# Fitting a nanobody to a helical surface of HigA

A surface that mixes hydrophobic side chains with exposed backbone poses a double problem: a binder must cover the nonpolar atoms while offering hydrogen bonds to the polar groups beside them. This site on the antitoxin HigA of Haemophilus influenzae, formed by helices and adjoining loops, is such a surface. All structures and binding outcomes here were predicted by computer, and none was measured in an experiment.

Target sequence: MEKLEFISLENLKQDLIAQDPTFETRLVVHKQQQAIVQQLKADRLAKQLTQQDIANLTGIKTQNISRLERGMVIPKADTLIRYAQALGGTFQYVPA

Starting nanobody: EVQLVESGGGLVQAGGSLRLSCVASGIISSINAMAWYRQPPGNERDWVATIMGEQLNYADSVKGRFTVSRDNAKNTLYLQMNSLEPEDTATYYCWDTARSIWGQGTLVTVSS

Structure prediction before any mutation:
């Protein structure tokens, strides 16, 4: 029997969903968290602020701002709120 | 539009004190992050201190010597500078990060 099999990204995703039914929900949450971080980063860049400037304004270590922006950590709500405050922004819940 | 005007700079001997003021033309009580920066002669601007809500942060070089405070009734941010050293000689700027605006600066000269 000869078989050349490739697991597509979609097939791997479906396998992970089958093994863990919470996987798709966790992926959606992760994407939303990263979108928030990228909005904060975009506003920082538009204001011509460095990561060091955010660290100075918030008291968060510069290394942690860097890890956050590179997607290397799960964003904590505290961190996101303090980052937004340094930019003069706020978060709000928008009901459906 | 908000404008920022710094004052209180001058010539002081090492070990002395000055209090800088930054008066905003608009209301600053809505609590954006405000900061003091300084530019030594021939150098780039360096961060000095931040106030954000009730949180205060200071550069290591000024901790224990400088204190930032705010008087919302007067739309004024203050920098109390004690134990001044010649290395503190710079033009001091107020910064409103949310509006991306700087003041005009006030010169502090610390003589040895």
């Amino acid at each position: 029997m000869e078989k050349l099999e490739f697991i597509s990204l979609e097939n791997l995703k479906q396998d992970l969903i089958a093994q863990d039914p919470t996987f798709e929900t966790r992926l959606v949450v992760h994407k939303q968290q990263q979108a928030i971080v990228q909005q904060l980063k975009a506003d920082r860049l538009a204001k011509q602020l460095t990561q060091q400037d955010i660290a100075n304004l918030t008291g968060i270590k510069t290394q942690n701002i860097s890890r956050l922006e590179r997607g290397m950590v799960i964003p904590k709500a505290d961190t996101l709120i303090r980052y937004a405050q340094a930019l003069g922004g706020t978060f709000q819940y928008v009901p459906a | 539009e908000v404008q920022l005007v710094e004052s209180g700079g001058g010539l002081v001997q090492a070990g002395g004190s000055l209090r800088l003021s930054c008066v905003a033309s608009g209301i600053i009580s809505s609590i954006n992050a405000m900061a003091w920066y300084r530019q030594p002669p021939g150098n780039e601007r360096d961060w000095v201190a931040t106030i954000m809500g009730e949180q205060l942060n200071y550069a290591d070089s000024v901790k224990g010597r400088f204190t930032v405070s705010r008087d919302n009734a007067k739309n004024t941010l203050y920098l109390q500078m004690n134990s001044l050293e010649p290395e503190d000689t710079a033009t001091y700027y107020c910064w409103d990060t949310a509006r991306s605006i700087w003041g005009q600066g006030t010169l502090v000269t610390v003589s040895s």

Residues are numbered sequentially along each chain, without an antibody numbering scheme. Initially, the binder's CDR2 loop (Thr50, Met52, Gln55, Asn57) engaged target Asn56 to Thr58, with Met52 also reaching Arg82, Gln85 and Ala86. In CDR3, Trp95 met target Leu49, and Thr97 met target Leu57 and Ala86. Framework Tyr37 and Trp47 contacted target Asp53 and Asn56, respectively. Each variant was compared with the reference, the best design up to that point.

## Ile31Gln + Asn32Gln + Thr97Ser

Ile31Gln + Asn32Gln + Thr97Ser was predicted to boost binding and became the reference. In CDR1, Gln31 just reached target Gln85, while the longer Gln32 settled against target Gly88 and hydrogen-bonded to the Gly89 backbone. Ser97 exchanged threonine's contacts for hydrogen bonds to the target backbone at Gln85 and Gly88. No single replacement could be credited.

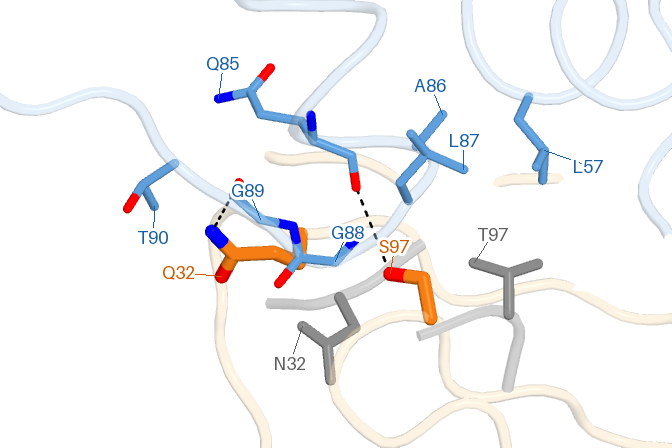
Thr97Ser and Asn32Gln, with old side chains gray and new ones orange, near target Leu57, Gln85, Ala86, Gly88 and Gly89 in blue. Throughout, dashed lines are the polar contacts of just the one model drawn; the discussion ignores those that don't recur across predictions.

## Gln31Leu + Ser97Thr

Gln31Leu + Ser97Thr was computed to be unfavorable. Binder position 31 still only grazed target Gln85. Thr97 recovered its original contacts but gave up serine's hydrogen bonds, and binder Gln32 no longer rested on target Gly88. This suggested that threonine's extra methyl group fitted less well, although it was not tested alone.

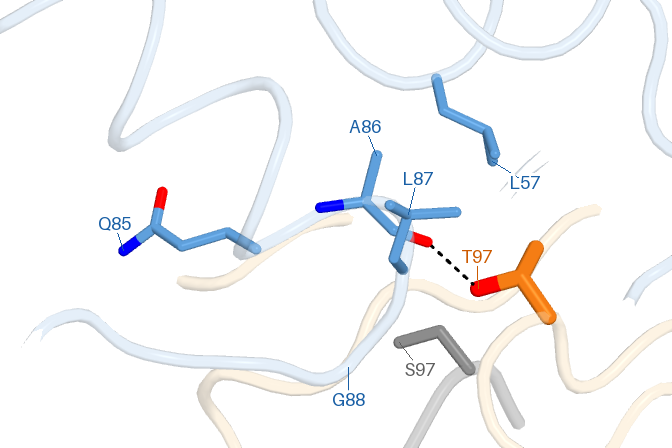
Ser97Thr beside target Leu57, Gln85, Ala86 and Gly88.

## Thr50Ser + Ser100Asn

Thr50Ser + Ser100Asn was expected to enhance affinity, and both replacements were kept. Ser50 preserved threonine's hydrogen bond to the target Asn56 backbone and its contact with Leu57. In CDR3, where Ser100 had only brushed target Lys47, Asn100 bonded to that residue's backbone and lay against Leu49, plausibly because its amide reached farther. Binder Gln31 also gained hydrogen bonds to target Gln85.

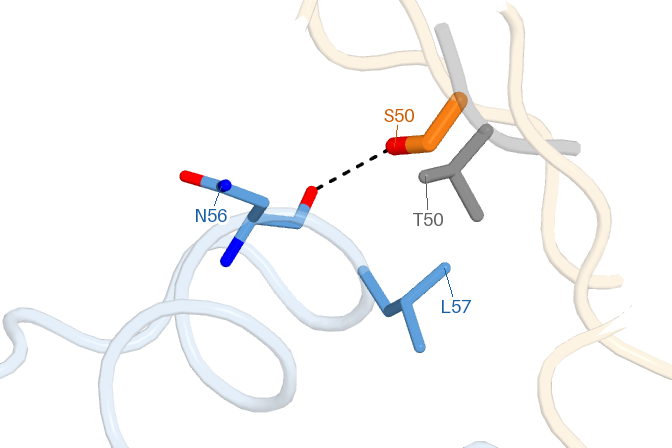
Thr50Ser next to target Asn56 and Leu57.

## Gln31Ile + Met52Leu

The variant Gln31Ile + Met52Leu was computed to be favorable and became the reference. Restoring Ile31 removed the hydrogen bonds to target Gln85. Leu52, however, retained all of methionine's partners and added target Leu57, so its compact, branched shape may have suited this patch better. Elsewhere, binder Tyr37 gained a hydrogen bond to target Asn56, and binder Ala33 moved its contact from target Leu57 to Ala86.

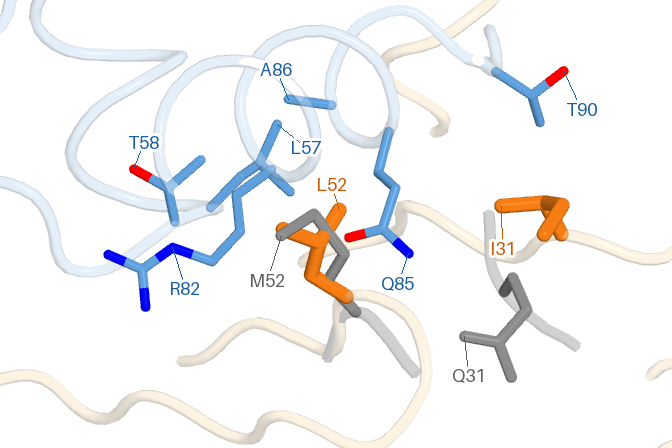
Met52Leu and Gln31Ile with target Leu57, Thr58, Arg82, Gln85 and Ala86.

## Gln55Asp + Ser97Trp

Gln55Asp + Ser97Trp was predicted to diminish binding sharply. In the reference, Gln55 bonded to the target Thr58 backbone, while Ser97 now lay against target Leu57 and bonded to the Ala86 backbone. The variant could not be placed reliably. An indole may have been too large for serine's space, and aspartate cannot donate a hydrogen bond as glutamine does.

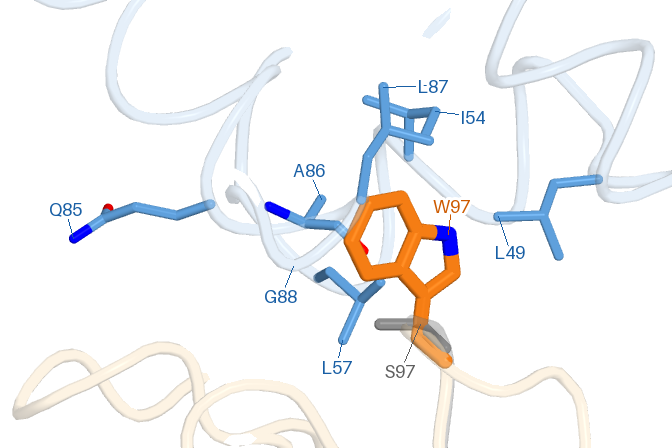
Ser97Trp, laid onto the reference pose, among target Leu49, Ile54, Leu57 and Ala86.

## Ser50Leu + Ala98Val

Ser50Leu + Ala98Val was expected to reduce affinity greatly, and no dependable binding geometry emerged. Leucine removed the hydroxyl that had bonded to the target Asn56 backbone. Valine added branching where Ala98 had skimmed target Lys47 and Ala86 to Gly88. Either could have crowded the interface.

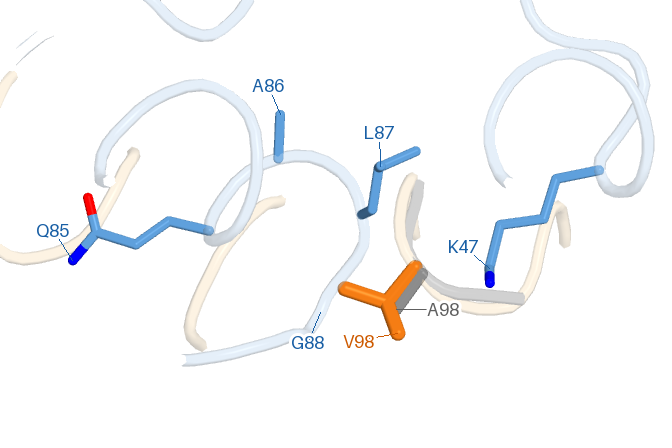
Ala98Val, overlaid on the reference pose, near target Lys47, Ala86, Leu87 and Gly88.

## Ser50Thr + Leu52Ile + Ser97Ala

Ser50Thr + Leu52Ile + Ser97Ala was computed to be strongly unfavorable, leaving the binder's placement uncertain. Thr50 had been accommodated earlier, which made the other replacements likelier causes. Isoleucine branches closer to the backbone and may have disturbed Leu52's broad contact, while alanine lacked the hydroxyl that Ser97 offered target Ala86.

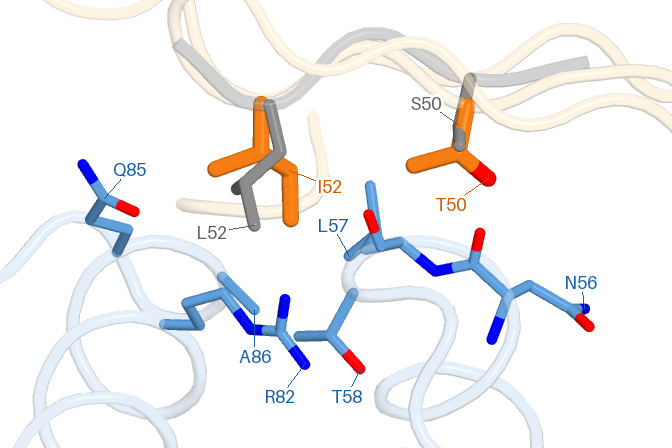
Leu52Ile and Ser50Thr, set on the reference pose, with target Asn56, Leu57, Thr58 and Arg82.

## Ile31Arg + Asn100Ile

Together, Ile31Arg + Asn100Ile were predicted to diminish binding severely, with no trustworthy arrangement of the complex. Isoleucine could not reproduce Asn100's side-chain hydrogen bond to the target Lys47 backbone. Binder Ile31 had no stable partner, so the contacts did not reveal what arginine's charge contributed.

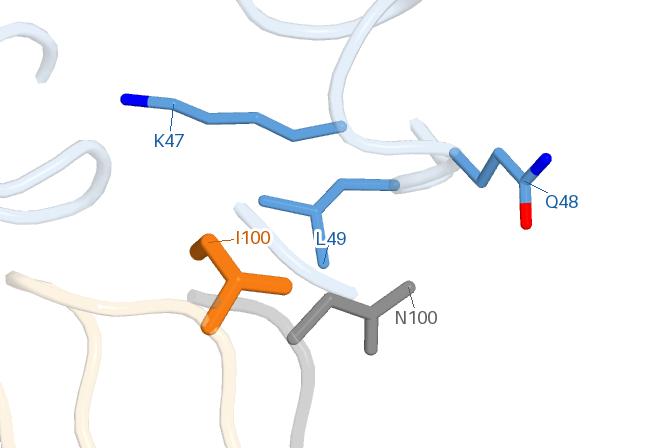
Asn100Ile beside target Lys47, Gln48 and Leu49.

## Glu54Asp + Gln55Asn + Asn57Arg

Glu54Asp + Gln55Asn + Asn57Arg was expected to leave affinity about the same and was not adopted. Binder position 54 stayed out of steady contact, and the shorter Asn55 lost the bond to target Thr58. Arg57 traded asparagine's bond to the target Leu57 backbone for backbone bonds at Ala55 and Asn56 and contact with Gly59. Binder Leu52 also lost target Leu57, so gains and losses may have cancelled.

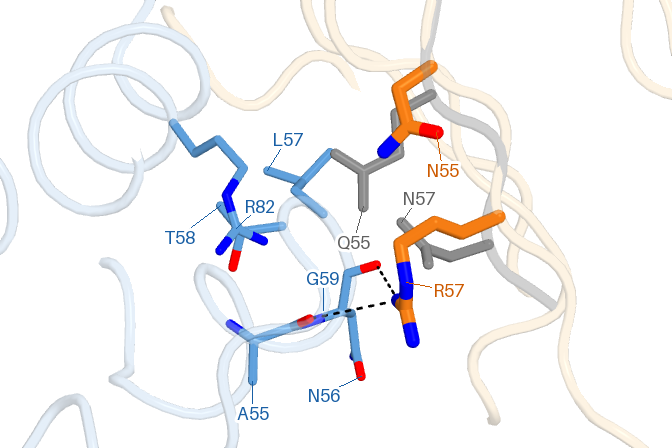
Asn57Arg and Gln55Asn along target Ala55 to Gly59, with Arg82.

## Ile51Phe + Asn100Leu

Ile51Phe + Asn100Leu was computed to be unfavorable. Phe51 lost isoleucine's faint contact with target Leu57. Leu100 leaned on target Lys47 and Leu49 but made no hydrogen bond, and binder Trp95 lost contact with target Asp53. Nonpolar contact seemed an incomplete substitute for the amide at position 100.

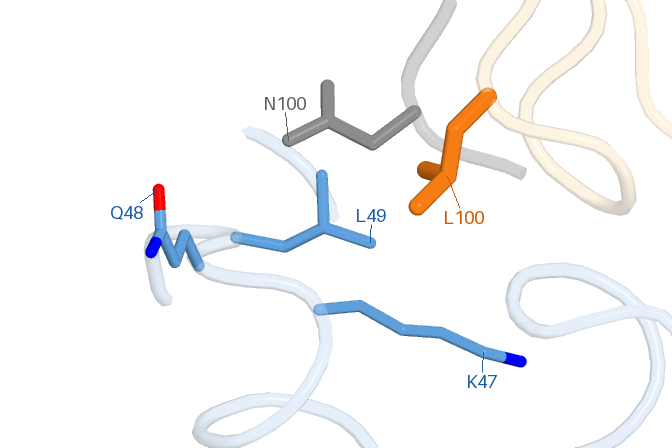
Asn100Leu with target Lys47, Gln48 and Leu49.

## Met34Val + Ala35Phe + Ala98Thr

Met34Val + Ala35Phe + Ala98Thr was expected to reduce affinity steeply, and its orientation remained unresolved. Binder Met34 and Ala35 had only grazed target Leu57, and Ala98's contacts were similarly light. Light contact need not mean spare room: the larger residues may have collided with the target or disturbed the nanobody's own packing.

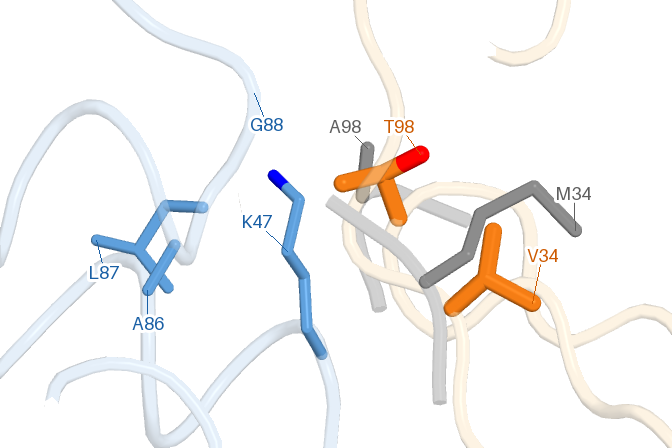
Ala98Thr and Met34Val, shown with target Lys47, Ala86, Leu87 and Gly88.

## Ser50Tyr + Asn57His

The pair Ser50Tyr + Asn57His was predicted to diminish binding greatly and gave no credible docked structure. The original residues had bonded to the target backbone at Asn56 and Leu57. Tyrosine retains a hydroxyl, but its ring probably carried that group well beyond serine's partner.

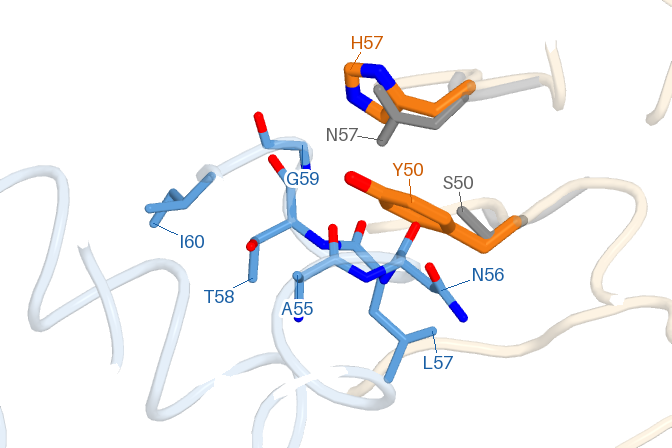
Ser50Tyr and Asn57His, superimposed on the reference pose, along target Ala55 to Ile60.

## Gln55Phe + Ser97Gln

Gln55Phe + Ser97Gln was computed to be highly unfavorable. Phe55 exchanged the hydrogen bond to target Thr58 for contact with Arg82, while Gln97 kept serine's partners. Despite some gains elsewhere in CDR2, binder Ala33, Leu52 and Trp95 lost target Ala86, Arg82 and Asp53, respectively. Accommodating the larger residues may have loosened the surrounding fit.

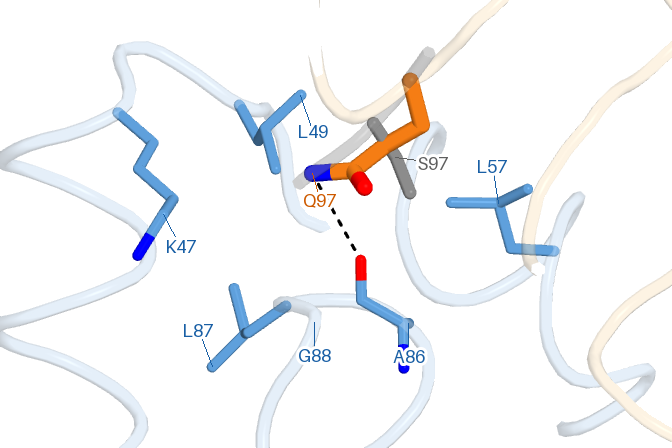
Ser97Gln among target Lys47, Leu49, Leu57 and Ala86.

## Ala33Leu + Ala98Trp

Ala33Leu + Ala98Trp was expected to reduce affinity drastically, and the binder could not be positioned with confidence. Ala33 had rested against target Ala86, and Ala98 had skirted the same helix end. Both alanines probably allowed a close approach that bulkier side chains obstructed.

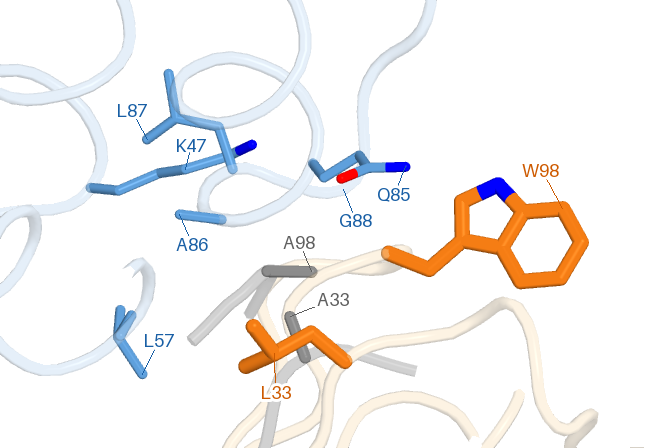
Ala33Leu and Ala98Trp near target Lys47, Leu57, Ala86 and Leu87.

## Asn57Thr + Ser97Asp + Asn100Tyr

Asn57Thr + Ser97Asp + Asn100Tyr was predicted to diminish binding by a wide margin, without a reliable model of the complex. It replaced the residues bonded to the target backbone at Leu57, Ala86 and Lys47. Aspartate's charge may have been especially costly beside a leucine and a backbone carbonyl.

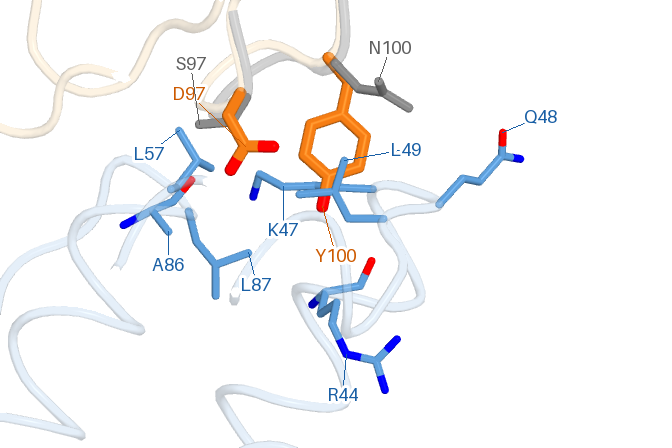
Asn100Tyr and Ser97Asp, laid onto the reference pose, near target Lys47, Leu49, Leu57 and Ala86.

## Asn57Thr + Asn100Ser

The combination Asn57Thr + Asn100Ser was expected to reduce affinity. Both positions lost their hydrogen bonds to the backbone: Thr57 merely skimmed target Asn56 to Gly59, and Ser100 brushed target Lys47 and Leu49. Polarity alone apparently did not suffice when the side chains were shorter.

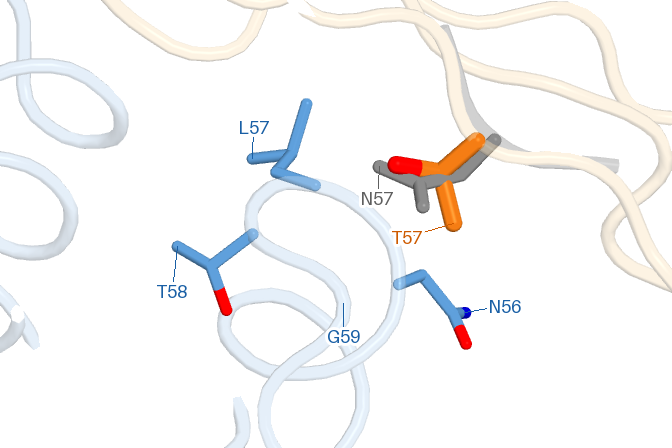
Asn57Thr beside target Asn56, Leu57, Thr58 and Gly59.

## Ala33Leu + Asn57Leu

Ala33Leu + Asn57Leu was computed to be very unfavorable, and the binder shifted on the target. Leu33 met target Leu57 instead of Ala86, while binder Leu57 rested on target Thr58 without asparagine's hydrogen bond. Binder Ser97 found new partners, but Tyr37 and Ser50 lost their bonds to target Asn56, suggesting that the shift cost more than it gained.

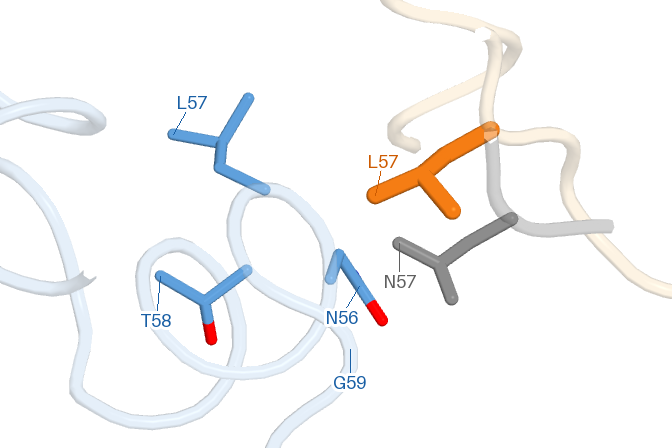
Asn57Leu with target Asn56, Leu57, Thr58 and Gly59.

## Asn32Gln + Thr50Ser + Met52Leu + Thr97Ser + Ser100Asn

The best design overall carried these five replacements. It was predicted to bind far better than the starting nanobody, with moderate confidence in the modelled interface.

Final sequence: EVQLVESGGGLVQAGGSLRLSCVASGIISSIQAMAWYRQPPGNERDWVASILGEQLNYADSVKGRFTVSRDNAKNTLYLQMNSLEPEDTATYYCWDSARNIWGQGTLVTVSS

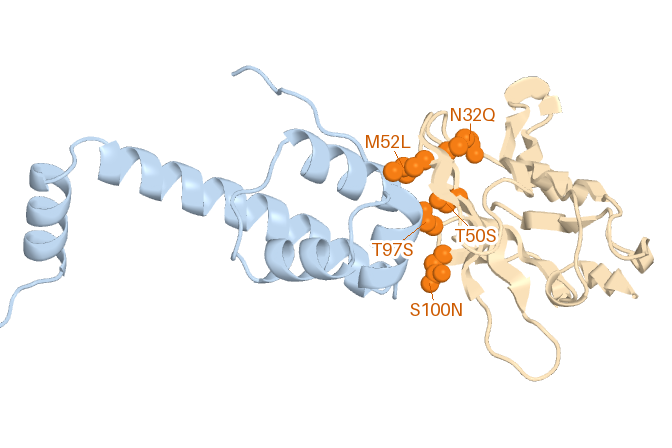
The final complex, with HigA pale blue, the nanobody pale orange and side chains that differ from the start as orange spheres.

## What this target wants from a binder

The predictions favored close packing around target Leu57, with binder Leu52 extending toward target Arg82 and Ala86, and binder Trp95 toward target Leu49. Framework Tyr37 and Trp47 supported the interface around target Asn56, although these and Trp95 were never varied.

Around that center, the predictions favored side chains of the right length to hydrogen-bond with the target backbone: small hydroxyl-bearing residues at binder positions 50 and 97, and amides at 55, 57 and 100. Arginine at 57, which made backbone bonds of its own, was tolerated in one combination. Binder Gln32 was retained without a clear contact in the final model, and position 31 needed none.

The predictions argued against adding bulk at binder positions 33, 35, 50, 97 and 98, and against trading backbone hydrogen bonds for nonpolar contact. Because every variant combined replacements, these preferences for individual positions remained inferences.